Scientist: Our target is an ArsR-type helix-turn-helix protein from Gammaproteobacteria, and the site is a largely helical surface that mixes nonpolar and charged side chains.

The target sequence is: MNESQAIDCFSALAHSVRLSIFRQLISSGCSGVSAGAIGEAVGAAPSKVSFHVAALERAGLASSQRVSRQIIYRINIEKLAELFGYLMTDCCKNDPDLLSCCGIALDDQSKAPPGNNDA

The starting design, a 65-residue minibinder, is: SSSQELLELAIEVLAKLAAELIGEDDEDVQEVVKEVKEALENGASEEELAKILKKAMKLIMGYIS

The two are predicted to dock like this:
């Protein structure tokens, strides 16, 4: 992940409706959630939900899957972990306390590049 | 395009996300929101912004995990 990609993620999240939708994606976890269920939670029609999730998908923060006749939206937790990992390495100077704080979510997904902690 | 701009965007967005996930009335959320407001108004150093970022990420990661 680079700075431009990180900015794209935050730009997609810098919208009140999209933050509320993202909360629904986080709460639903691996099971995902339909546009209708999101709409009920955030007070938006399913077509408005789909429009906003498309922005999250373009940033890589969400995915969609057709299940039967529904579209199920899911959080891309790996992208969120990449974003937090980028912030720790490039913006927080590989602080060991920060790496420890976020390392639990990152260590279960893939080999992180070796964090160069020259303490 | 600088680390300063990214840090300022990140702390603002993550503080709002923490408020959305956990609740605006949470004491830790209120503290982070206040620190973000003060940092953006006063032109905080990158070091100060990184400390606020750490707090916001810890809140979000604790909620998710």
């Amino acid at each position: 992940m680079n700075e431009s990609q990180a900015i794209d993620c935050f730009s997609a999240l810098a919208h009140s409706v999209r933050l509320s939708i993202f909360r629904q994606l986080i709460s639903s976890g691996c099971s995902g959630v339909s546009a209708g269920a999101i709409g009920e939670a955030v007070g938006a029609a399913p077509s408005k939900v789909s429009f906003h999730v498309a922005a999250l998908e373009r940033a890589g923060l969400a995915s969609s899957q057709r299940v039967s006749r529904q579209i199920i939206y899911r959080i891309n937790i790996e992208k969120l972990a990449e974003l937090f990992g980028y912030l720790m390495t490039d913006c927080c100077k590989n602080d060991p306390d920060l790496l420890s704080c976020c390392g639990i979510a990152l260590d279960d997904q893939s080999k992180a590049p070796p964090g160069n902690n020259d303490a | 395009s600088s680390s300063q701009e990214l840090l300022e965007l990140a702390i603002e967005v993550l503080a709002k996300l923490a408020a959305e996930l956990i609740g605006e009335d949470d004491e830790d959320v209120q503290e982070v929101v206040k620190e973000v407001k003060e940092a953006l108004e006063n032109g905080a150093s990158e070091e100060e912004l990184a400390k606020i970022l750490k707090k916001a990420m810890k809140l979000i990661m604790g909620y998710i995990s």

How do they fit together?

Colleague: The structures and binding outcomes here are all computed predictions, not measurements. The binder's first helix runs across target F10 toward L19 and R23, while its third helix lies against target F84 and L87. Each trial mutates the best design so far and is compared with it.

Scientist: What would you expect if we put K58M into the binder?

Colleague: Stronger binding, probably. In the third helix, K58 rests against target C101, whereas the methionine only grazes target L98. Removing a charge beside nonpolar residues may help, though the contacts don't really explain the gain. K58M is carried forward.

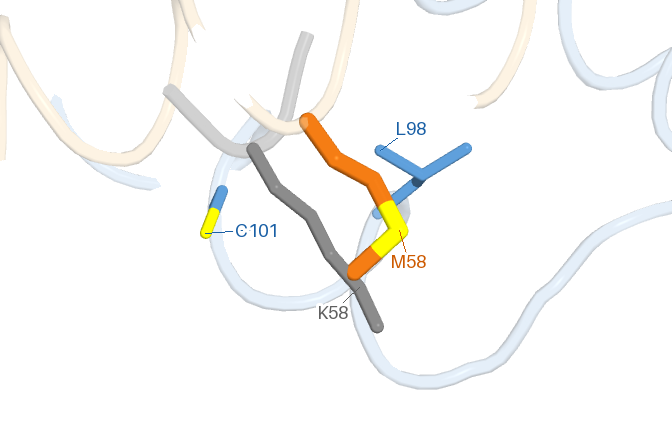
K58M beside target L98 and C101, with the old side chain gray, the new one orange and target residues blue. The close-ups each come from a single predicted structure, whose polar contacts are dashed; the discussion ignores those that don't recur across predictions.

Scientist: Would V13L hurt the binder's grip?

Colleague: Yes, it is predicted to weaken binding greatly. V13, in the first helix, nestles against target F10, L13 and A14, and with leucine no reliable bound arrangement emerges. The spot may be too snug for an extra carbon.

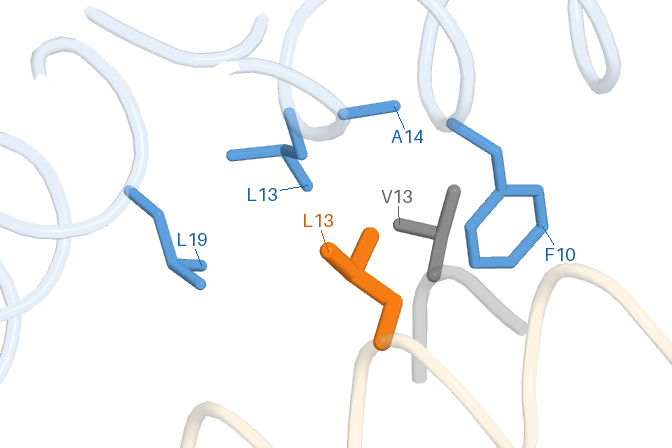
V13L with target F10, L13, A14 and L19.

Scientist: Does A10M cost us anything?

Colleague: Yes, much of the predicted binding is lost. Binder A10, a turn before V13, sits directly against the ring of target F10. The methionine variant has no dependable placement, which suggests that a long side chain keeps the helix from approaching closely.

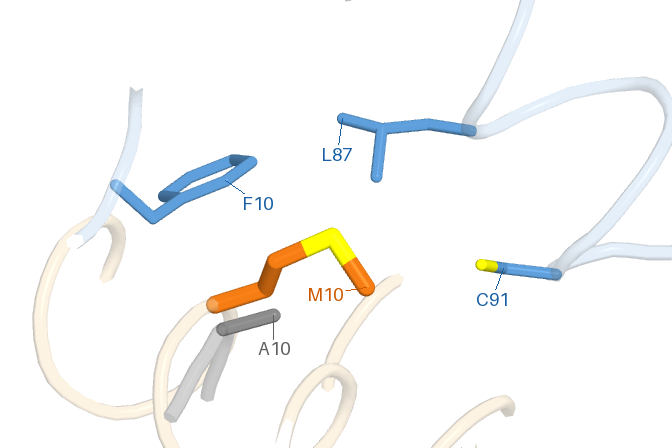
A10M with target F10, L87 and C91.

Scientist: What should we expect from V13D?

Colleague: Far weaker binding, likely. Valine's contacts with target F10, L13 and A14 give way to an uncertain complex. Aspartate is about valine's size, so the probable trouble is burying a charge against nonpolar groups that cannot replace its surrounding water.

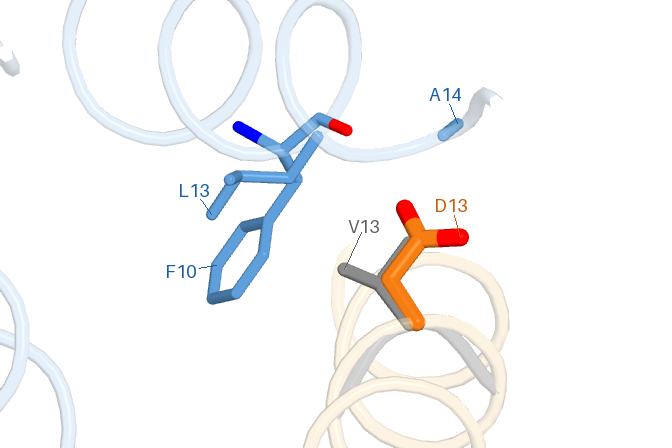
V13D, laid onto the earlier design's pose, with target F10, L13 and A14.

Scientist: Would L9I/L14F/L53A loosen the binder's hold?

Colleague: Yes, severely, according to the prediction. Beforehand, binder L9 touches target F10, L14 spans target F10 and F84, and L53 in the third helix meets target L87. Afterward the binder cannot be placed reliably. Altered branching, added bulk or lost packing could each be responsible.

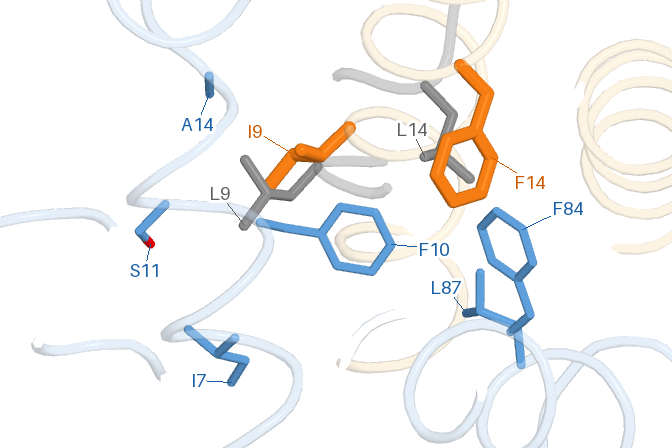
L14F and L9I among target residues including F10, F84 and L87.

Scientist: Is there a price for L7M/Y63F/I64A?

Colleague: Yes, a large loss of predicted binding. Binder position 7 keeps its contact with target C91. In the third helix, however, F63 loses tyrosine's faint touch on target I26 and S27, and A64 loses isoleucine's packing against I26. Binder M61 picks up target L98. Uncovering I26 is a plausible cause, but this trial cannot separate the mutations.

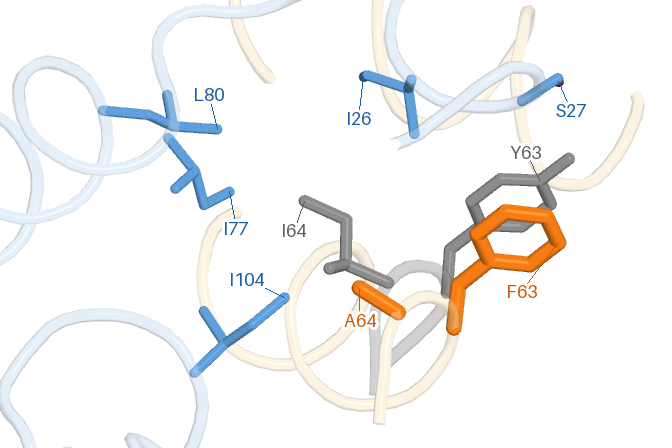
I64A and Y63F with target I26, S27, I77, L80 and I104.

Scientist: What would happen with L6R?

Colleague: Expect much weaker binding. L6, early in the first helix, lies against target A6 and F10, and the arginine variant finds no convincing fit. A long, charged side chain probably suits that nonpolar patch poorly.

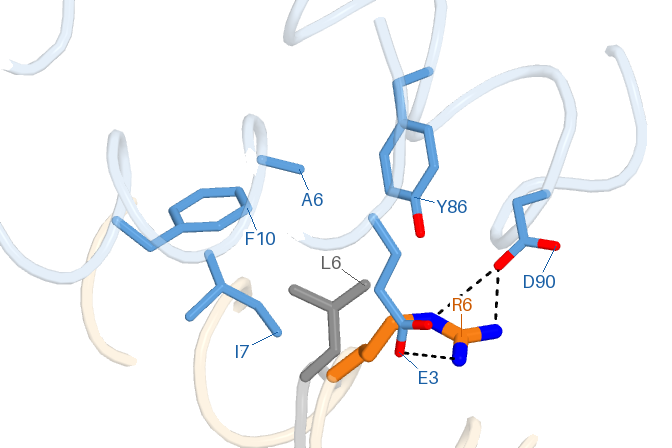
L6R among target residues including E3, A6, I7 and F10.

Scientist: Would S2A/A10K/V13F hurt the grip?

Colleague: Yes, predicted binding falls steeply. Binder S2 only brushes target E3 and D90, while A10 and V13 both press on target F10. The variant's position is too uncertain to assign contacts. Crowding around F10 would fit the earlier single mutations, although no one change can be blamed here.

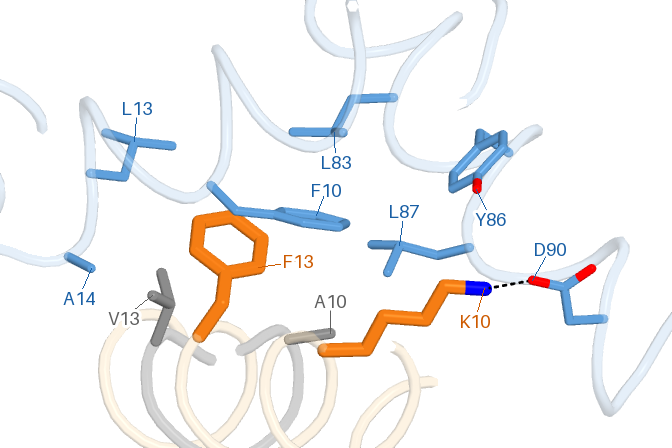
A10K and V13F among target residues including F10, L13 and A14.

Scientist: Does E20M/M57S/I64V cost us binding?

Colleague: Yes, a great deal in the prediction, with no trustworthy bound structure. Binder E20 ordinarily hydrogen-bonds to target S20 and leans on R23, M57 covers target F84, L87 and L98, and I64 meets target I26. Methionine is a poor hydrogen-bond partner, and serine and valine offer less nonpolar surface than the residues they replace. Any of these might matter.

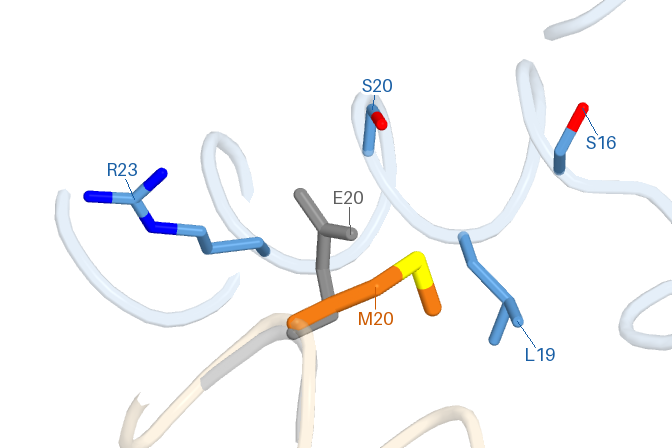
E20M, laid onto the earlier design's pose, with target S16, L19, S20 and R23.

Scientist: What would you expect from S3R?

Colleague: Tighter binding, probably. Near the start of the first helix, serine hardly reaches target E3. Arginine forms salt bridges with target E3 and D90 and also packs against D90, so its length and positive charge seem to suit this acidic edge. Elsewhere, binder L17 gains contact with target I26. S3R joins K58M in the best design so far.

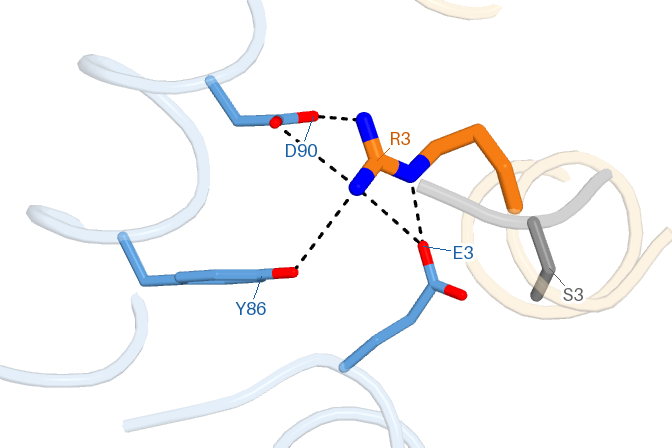
S3R, with the old binder laid onto the new pose, beside target E3, Y86 and D90.

Scientist: Would M61F weaken the hold?

Colleague: Yes, predicted binding is weaker. M61, in the third helix, contacts target F84 and L106. Phenylalanine keeps those and adds target C102 and A105, so the contacts alone don't explain the loss. Perhaps flexible methionine settles in more comfortably than a rigid ring.

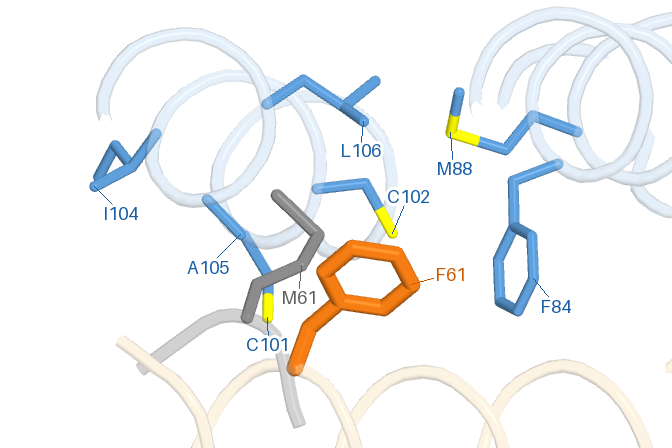
M61F among target residues including F84, C102, A105 and L106.

Scientist: Do we give anything up with L6H?

Colleague: Yes, modelled binding drops sharply. In the best design so far, L6 touches target E3, A6, I7 and F10, but histidine leaves the complex poorly defined. Taken with L6R, that suggests a preference for a nonpolar side chain here.

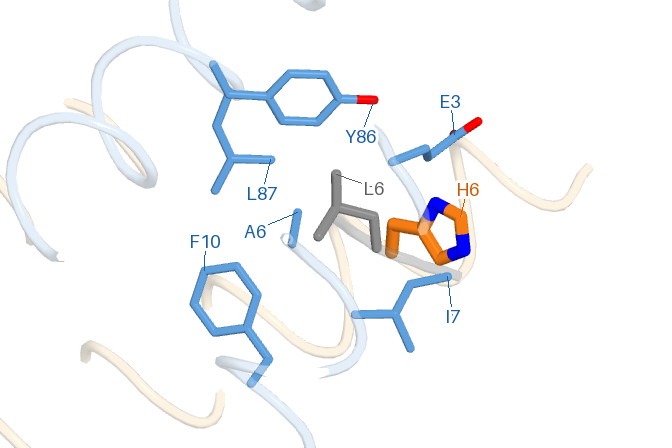
L6H among target residues including E3, A6, I7 and F10.

Scientist: How would you expect R3I/A10L/I60F to fare?

Colleague: It likely binds far more weakly, and no clear binding mode appears. Isoleucine cannot make binder R3's salt bridges to target E3 and D90. Meanwhile, A10L adds bulk against target F10, and I60F adds it against target F84. Their shares of the loss are unknown.

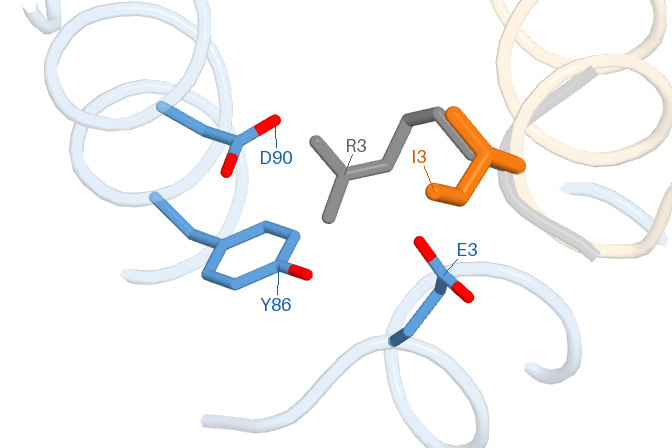
R3I, laid onto the earlier design's pose, with target E3, Y86 and D90.

Scientist: Would E20Y hurt binding?

Colleague: Yes, the predicted loss is large. Late in the first helix, tyrosine preserves glutamate's packing against target L19 and R23 and the backbone hydrogen bond to R23. It loses the hydrogen bond to target S20, and the distant salt bridge between binder R3 and target E3 also disappears. The S20 bond may be important, since the retained packing does not make up for the change.

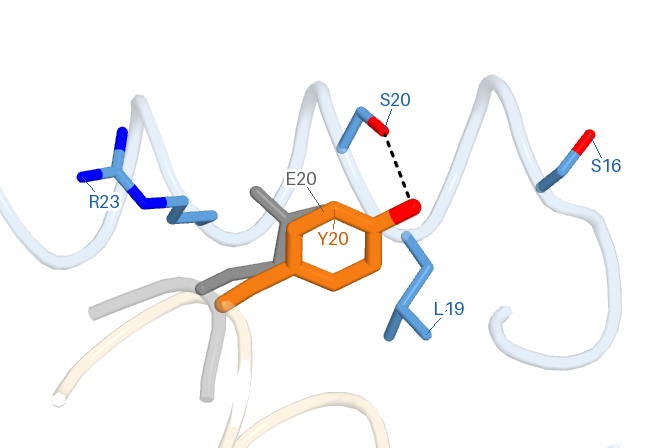
E20Y with target S16, L19, S20 and R23.

Scientist: Does A10L on its own cost anything?

Colleague: Yes, it is expected to bind much less well. Alanine fits against target F10, while leucine yields no credible docking. This mutation alone is enough for a loss like that of R3I/A10L/I60F, and, as with methionine, lack of room is the likely reason.

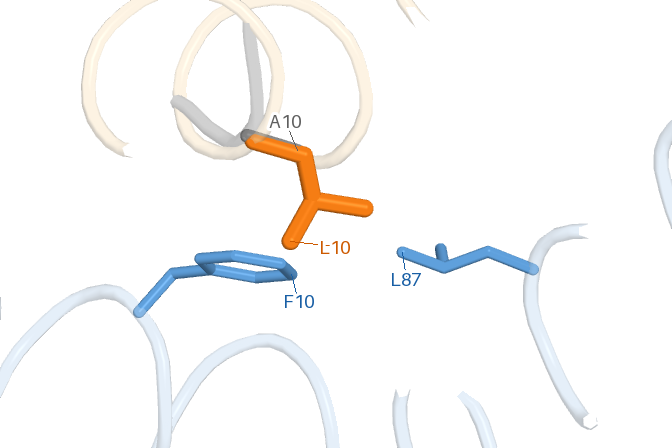
A10L, laid onto the earlier design's pose, with target F10 and L87.

Scientist: What would you expect from K16E/E47K/I64M?

Colleague: Stronger binding, most likely. Binder K16 rests on target L19, which glutamate only skims. E47 has no lasting contact, while lysine just reaches target D95. M64 keeps isoleucine's contact with target I26 and extends to L80. Elsewhere, binder R3 loses its bridge to target E3, and binder L17 loses target I26. Longer nonpolar reach or a better charge match near D95 could explain the gain, but neither is isolated. All three mutations are carried forward.

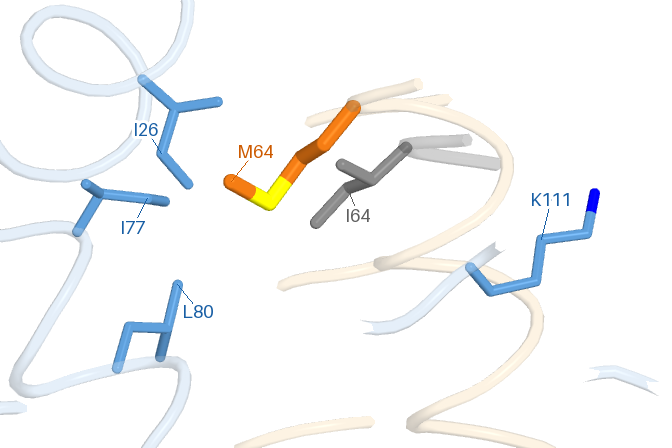
I64M with target I26, I77, L80 and K111.

Scientist: Would E5R hurt the binder's grip?

Colleague: No, predicted binding holds about steady. Neither glutamate nor arginine at this first-helix position keeps contact with the target, which probably explains why reversing the charge matters so little. The mutation is not kept.

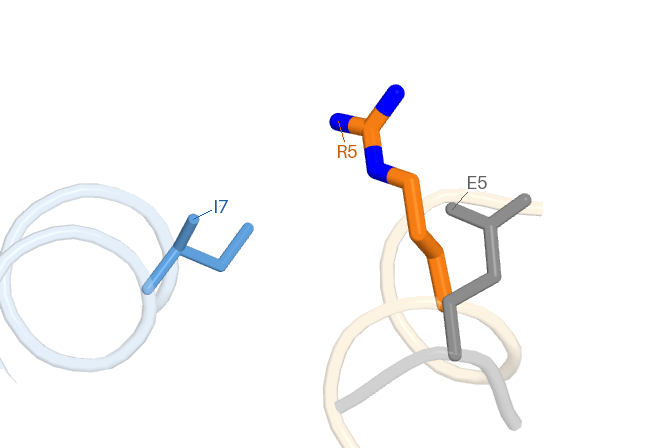
E5R with target I7.

Scientist: Which design comes out best overall?

Colleague: The one carrying S3R/K16E/E47K/K58M/I64M. It is predicted to bind far better than the starting design, and its interface is modelled with confidence.

Its sequence is: SSRQELLELAIEVLAELAAELIGEDDEDVQEVVKEVKEALENGASEKELAKILKKAMMLIMGYMS

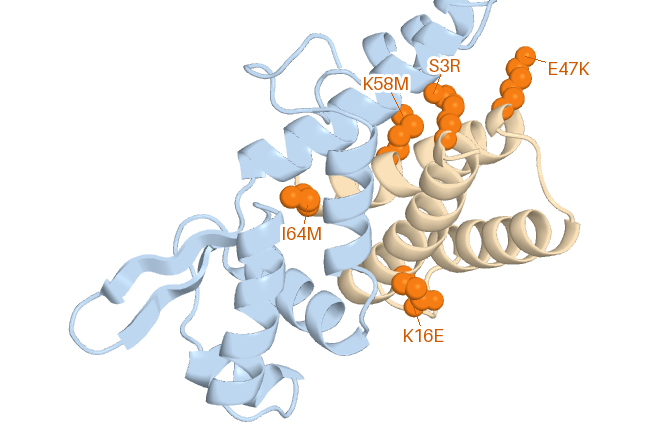
The whole final complex, with the target pale blue, the binder pale orange and the side chains that differ from the start as orange spheres.

Scientist: So what does this target want from a binder?

Colleague: The predictions favor a close nonpolar fit around target F10, supplied by binder L6, L9, A10, V13 and L14. The clearest preferences are leucine at 6, tiny alanine at 10 and compact valine at 13. Farther along, binder L17 covers target L19 and F22, and L21 meets target R23 and I26.

The third helix adds more nonpolar packing. Binder L53, M57, I60 and M61 cover the patch around target F84 and L87, M58 now lies against target I104, and M64 spans target I26 and L80. Methionine is favored over lysine at 58 and over phenylalanine at 61, while the evidence at 53, 57, 60 and 64 comes only from combined mutations.

At the edges, the predictions favor matched polar partners: arginine at binder position 3 for target D90, and glutamate at 20 for target S20. They argue against extra bulk at 10 or 13, polar or charged residues at 6 or 13, and tyrosine in place of that glutamate.